The target is a DUF1893 domain-containing protein.

Target sequence: MVLDLEIAKKVLKEKNFSLVIVNSGKIIFESKNEGISDFLKAVENYGEELKGSSVADSVVGKAIAMLCRYAKVKAVYALMISEKGAEALRKGKIFFEFEEIVPAILNKKKDGICPFEKLVLNLEDEEESYKKIKEFLKSLLPEKFNGPTGI

Starting binder sequence: NLTPKQKEGFKKVRSFAYQYPDDPKEAITLYYIYFKGYSREEAEKKANSMSKEELEKLQEEIKKGRRENLLNQ

Predicted starting complex, target first:
């Protein structure tokens, strides 16, 4: 719903969040942490509740866009979006608006492309993108359950 | 030199241009509605008077954020 996107956008900007998800007039997730990890947590924890939701995010690249497609998000607002992020949202028929658009999402040193952007660069399938992002994040965590319980 | 309303209007038109690249006529129609204050009928008349090539060139200017050329047309 267009109203949900306006709520998410307003909360993101006024409360200085990095991610806000709204559905049916209600904020269902919010985070001040940058990066893809909290969006993936929202996908894992809220599942079907993300379907038809509106997402406001400070930085949207292709990785976030593919997760939005996987979760069947209805609308996205971005403070900054990459061209490949916009293309991925367009191909997923997700409504979007942005403040600024850039050629690519850079790493923190600004000497290369964000690793998650590289990971999904040539992927077209949202389920495959979700699985690869999830596995990459798991590979960065030294936890006892990554190997034996991995599905 | 741009009002807050014009800046917001241009962002909406720019977002549309990225979202619907195959519909440059509607992008230009929306430009005249949101940025120049035309009625939809007047904006459509203006966009319909343009060739496909002209519409596509203007759409690319919108996508690049080049508002100034559009202000003079």

All structures and effects on binding described here were predicted by computation, not measured.

## Step 1: R14W

R14W, in the binder's first helix, was predicted to be severely damaging. In the starting design, which served as the reference, Arg14 lay against target Phe98. With tryptophan there, the binder could not be placed reliably. A rigid indole may fit poorly where a flexible arginine could adapt.

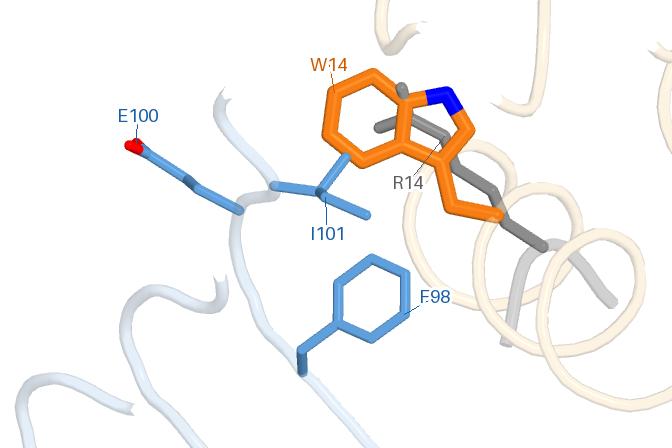
R14W near target Phe98, Glu100 and Ile101, with the old side chain in gray, the new one in orange and target residues in blue. In every panel, a dashed line is a polar contact in that particular model; the description keeps to bonds found in a majority of the models.

## Step 2: Q19G

Q19G was expected to reduce affinity sharply. Binder Gln19 had rested on target Phe95 and Phe96 and hydrogen-bonded to the Phe96 backbone. The variant had no dependable binding mode, plausibly because glycine both removes that side chain and loosens the helix.

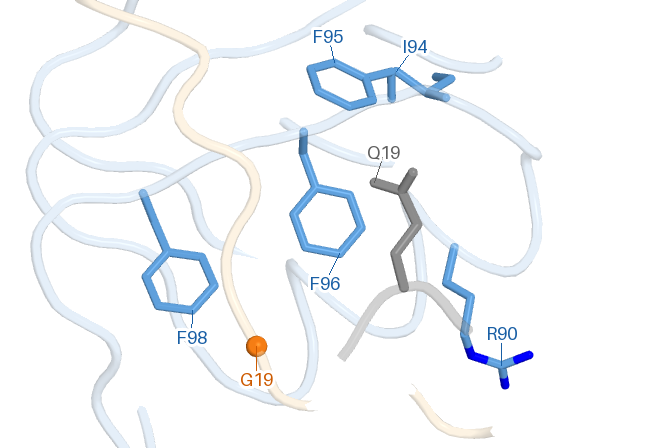
Q19G superimposed on the reference pose, near target Ile94, Phe95 and Phe96.

## Step 3: K12I

With K12I, the modelled interface deteriorated badly. Lys12, on the first helix, had formed a salt bridge with target Glu97. Isoleucine offers that carboxylate no partner, which may be why no convincing complex emerged.

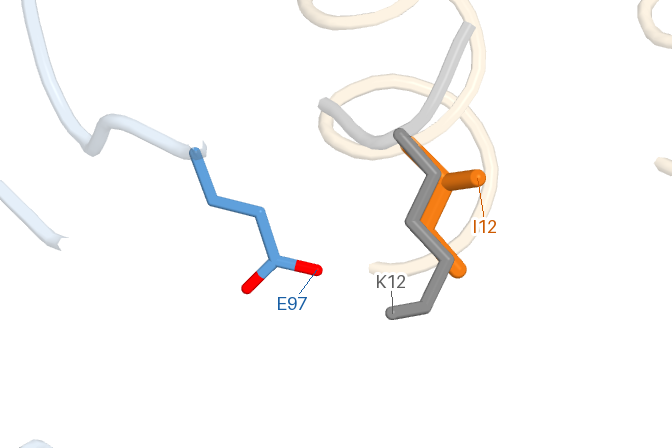
K12I beside target Glu97.

## Step 4: E8F/K11N

The double mutation E8F/K11N was predicted to be damaging. It removed the charges behind the first helix's salt bridges from Glu8 to target Lys9 and from Lys11 to target Glu99, against which that lysine also packed. The binder's placement became uncertain, and the cost could not be assigned to either mutation.

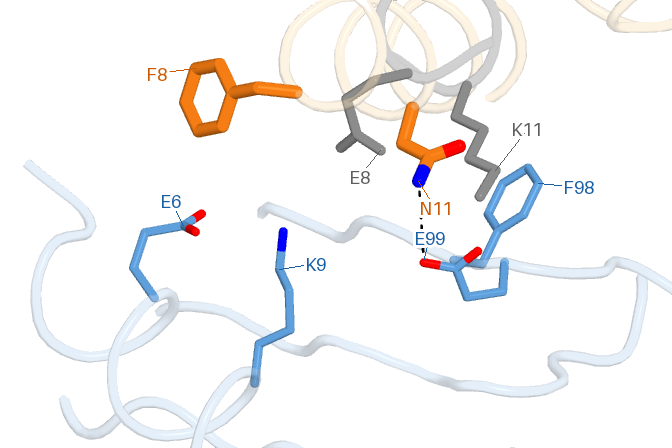
E8F/K11N with target Glu6, Lys9, Phe98 and Glu99.

## Step 5: K12M

K12M was expected to reduce affinity, though less drastically than K12I. Methionine resembles lysine in being long and unbranched, but cannot form the salt bridge to target Glu97, and the complex was poorly defined. Together, the two replacements suggested that the charge mattered.

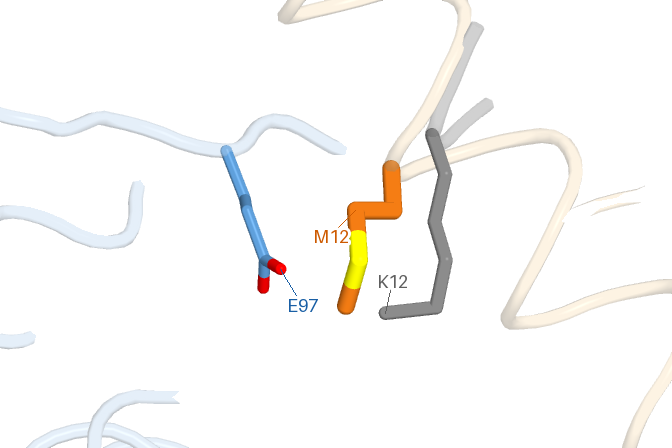
K12M beside target Glu97.

## Step 6: E8R

The modelled interface deteriorated with E8R. Binder Glu8 had paired with target Lys9, so reversing its charge probably turned attraction into repulsion, although there was no trustworthy pose in which to check this.

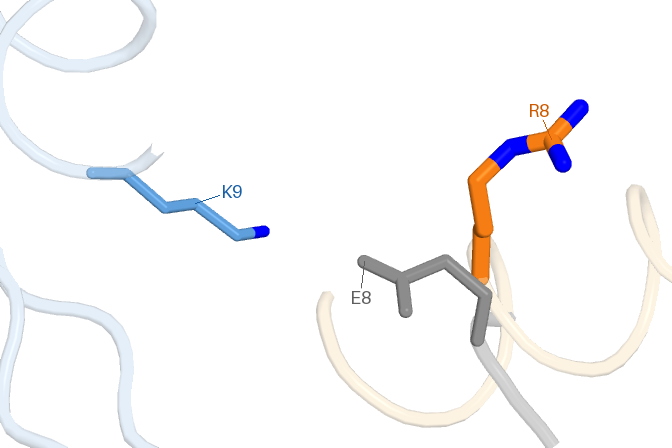
E8R beside target Lys9.

## Step 7: P21L

A large loss of affinity was predicted for P21L. Pro21, in the loop after the binder's first helix, had leaned against target Arg90, whereas the leucine variant found no clear docking position. Proline's constrained ring may help hold this loop in shape.

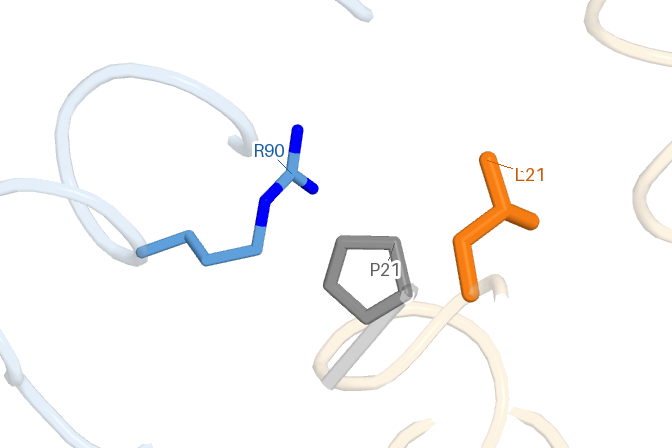
P21L beside target Arg90.

## Step 8: Y18W

Y18W was expected to enhance affinity and became the reference. On the first helix, Tyr18 had contacted target Phe96, Phe98 and Ile101. Tryptophan kept all of these and also reached target Glu83. Its larger ring probably covered this mostly hydrophobic patch more completely.

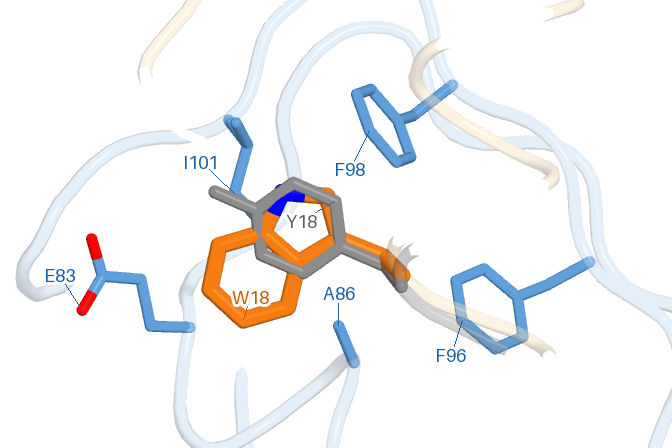
Y18W among target Glu83, Ala86, Phe96, Phe98 and Ile101.

## Step 9: S15Q/P21E

Added to the Trp18 reference, S15Q/P21E was predicted to be damaging. Like Ser15 in that reference, Gln15 touched target Glu97 and Phe98 and hydrogen-bonded to the Phe98 backbone. Binder Glu21 stayed against target Arg90, and both it and binder Asp22 gained salt bridges to that arginine.

Elsewhere, binder Glu8 no longer sat near the like charge of target Glu99, while binder Arg14 lost its contact with Phe98. These mostly favorable-looking changes did not explain the outcome.

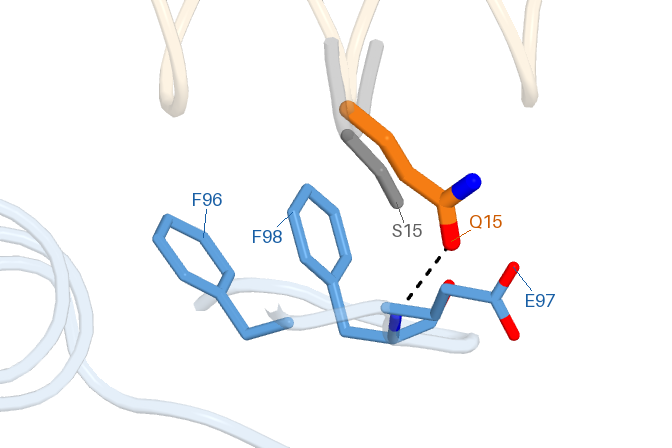
The S15Q mutation with target Phe96, Glu97 and Phe98.

## Step 10: K12R/Q19G

K12R/Q19G was expected to reduce affinity greatly. Arginine could in principle have preserved Lys12's salt bridge to target Glu97, but no reliable complex was obtained. Glycine removed a side chain that, in this reference, touched target Phe95 and Phe96 and hydrogen-bonded to the backbone of Ile94 and Phe96. Step 2 made Q19G the likelier cause, though K12R was never tested alone.

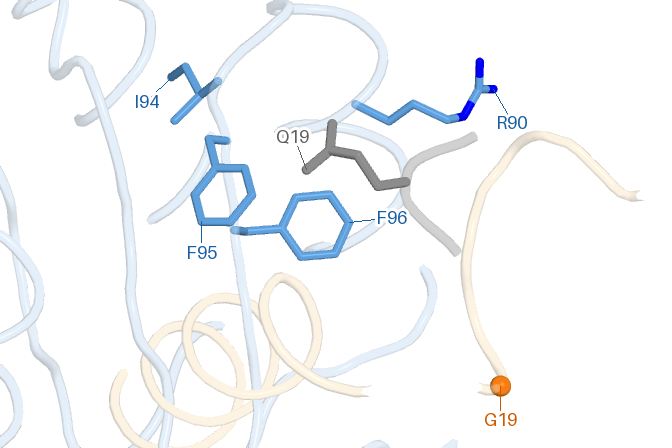
The Q19G mutation overlaid on the reference pose, with target Arg90, Ile94, Phe95 and Phe96.

## Step 11: S15N

S15N was predicted to be advantageous, and joined Y18W in the reference. Asn15 retained serine's packing and backbone hydrogen bond with target Phe98 but no longer touched Glu97. Binder Glu8 ceased to sit close to target Glu99, and binder Arg14 left Phe98.

The short amide may meet the target backbone with better geometry. Reduced repulsion could also have contributed, although the same relief had not been enough in step 9.

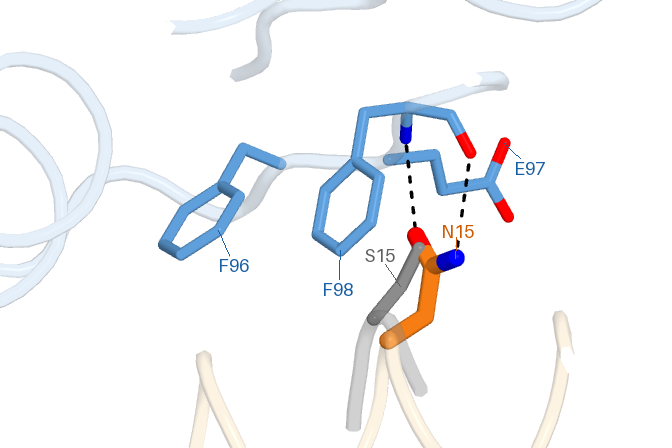
S15N with target Phe96, Glu97 and Phe98.

## Step 12: R14E

With R14E, the modelled interface deteriorated. Arg14 had rested on target Ile101 in the current reference, whereas Glu14 lay against Phe98. An acid may be unwelcome near a target strand that already carries Glu97 and Glu99.

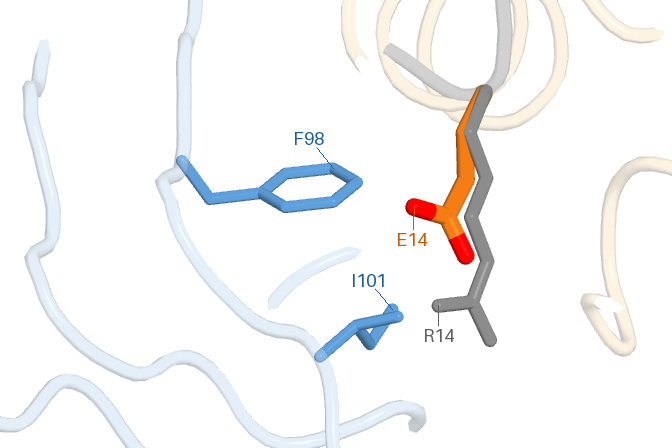
R14E with target Phe98 and Ile101.

## Step 13: N15D

N15D was predicted to be highly damaging. Asn15 had packed against target Phe98 and hydrogen-bonded to its backbone, but the variant could not be docked with confidence. Although similar in shape, aspartate lacks the amide's hydrogen-bond donor and would bring negative charge close to target Glu97. Either difference could have mattered.

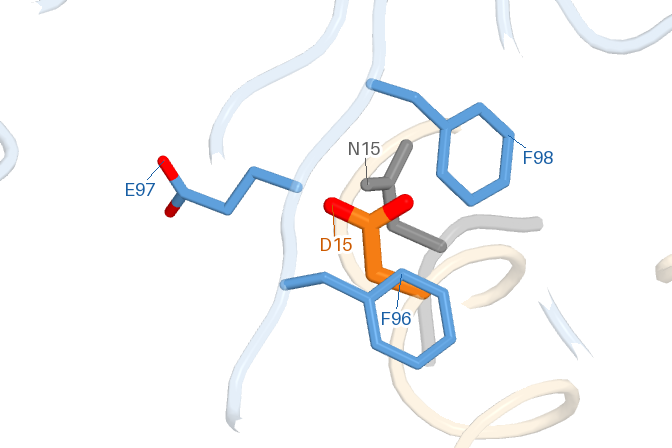
N15D with target Phe96, Glu97 and Phe98.

## Step 14: N15T

Affinity was expected to fall steeply with N15T. Thr15 touched only target Glu97, giving up both the packing and the backbone hydrogen bond that asparagine had made with Phe98. Disengaging from that phenylalanine was a plausible cause.

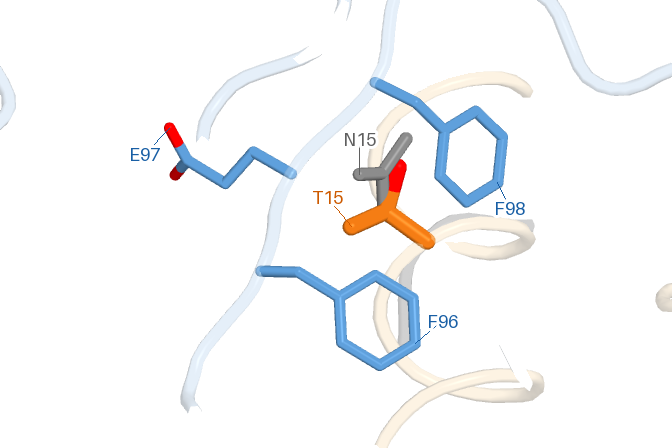
N15T with target Phe96, Glu97 and Phe98.

## Step 15: N15V

N15V was predicted to be tolerated, with essentially no change, and the reference kept Asn15. Valine lost the backbone hydrogen bond but packed against target Glu97 and Phe98. Since threonine has nearly the same shape, branching alone could not explain step 14. Nonpolar contact with Phe98 may have compensated for the missing bond.

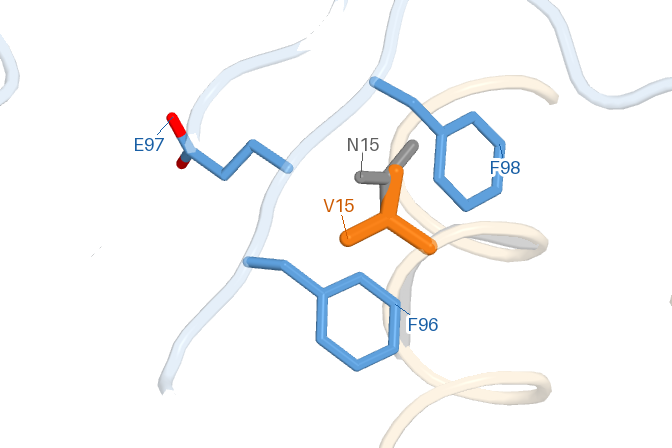
N15V with target Phe96, Glu97 and Phe98.

## Step 16: R14Q/Q19L

The modelled interface improved with R14Q/Q19L, and both mutations were carried forward. Gln14 kept arginine's contact with target Ile101 and added Phe98. Leu19 gave up glutamine's backbone hydrogen bond but remained against target Phe95 and Phe96, aromatic partners that should suit a hydrophobic side chain.

Binder Trp18 also gained contact with target Ala86, and Lys64, on the binder's fourth helix, formed a salt bridge with target Glu83. Neither mutation was tested alone, so the gain belonged to the pair.

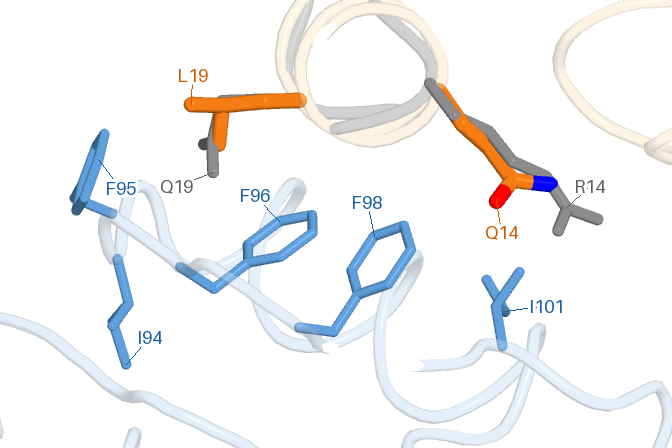
R14Q/Q19L with target Ile94, Phe95, Phe96, Phe98 and Ile101.

## What the target wants from a binder

The best design carried R14Q/S15N/Y18W/Q19L. Its interface was confidently modelled, and its affinity was expected to be far higher than that of the start.

Final binder sequence: NLTPKQKEGFKKVQNFAWLYPDDPKEAITLYYIYFKGYSREEAEKKANSMSKEELEKLQEEIKKGRRENLLNQ

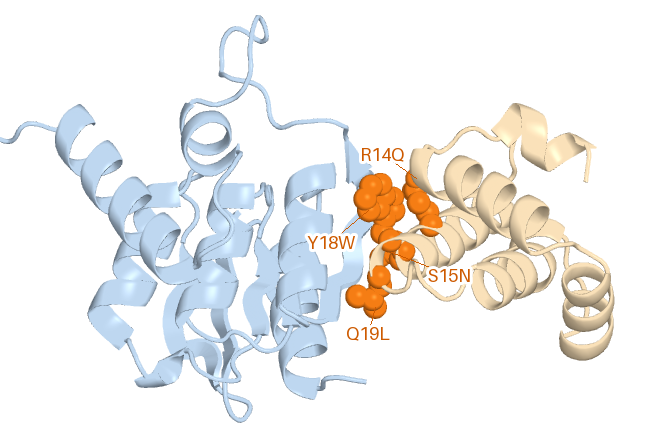
The whole final complex, with the target in pale blue, the binder in pale orange and the side chains changed by R14Q/S15N/Y18W/Q19L as orange spheres.

The predictions favored a helix laid along the target's strand residues from Phe95 to Ile101. At its center they preferred tryptophan at binder position 18, spanning target Phe96, Phe98 and Ile101 and reaching Glu83 and Ala86. Position 15 did best with a compact side chain that engaged Phe98, either asparagine with a backbone hydrogen bond or valine through packing alone. Glutamine at 14 and leucine at 19 were favored together.

Around this core, the preferred model paired binder Lys11 with target Glu99 and binder Lys64 with target Glu83, and kept binder Pro21 against target Arg90. The predictions also favored retaining binder Glu8 and Lys12, although their initial salt bridges were absent from the final model.

They argued against tryptophan or glutamate at binder position 14, aspartate or threonine at 15, glycine at 19, leucine at 21, hydrophobic replacements at 12 and charge reversal at 8. Extra salt bridges did not guarantee a better predicted interface, and a hydrogen bond could be given up where nonpolar packing against the target's phenylalanines took its place.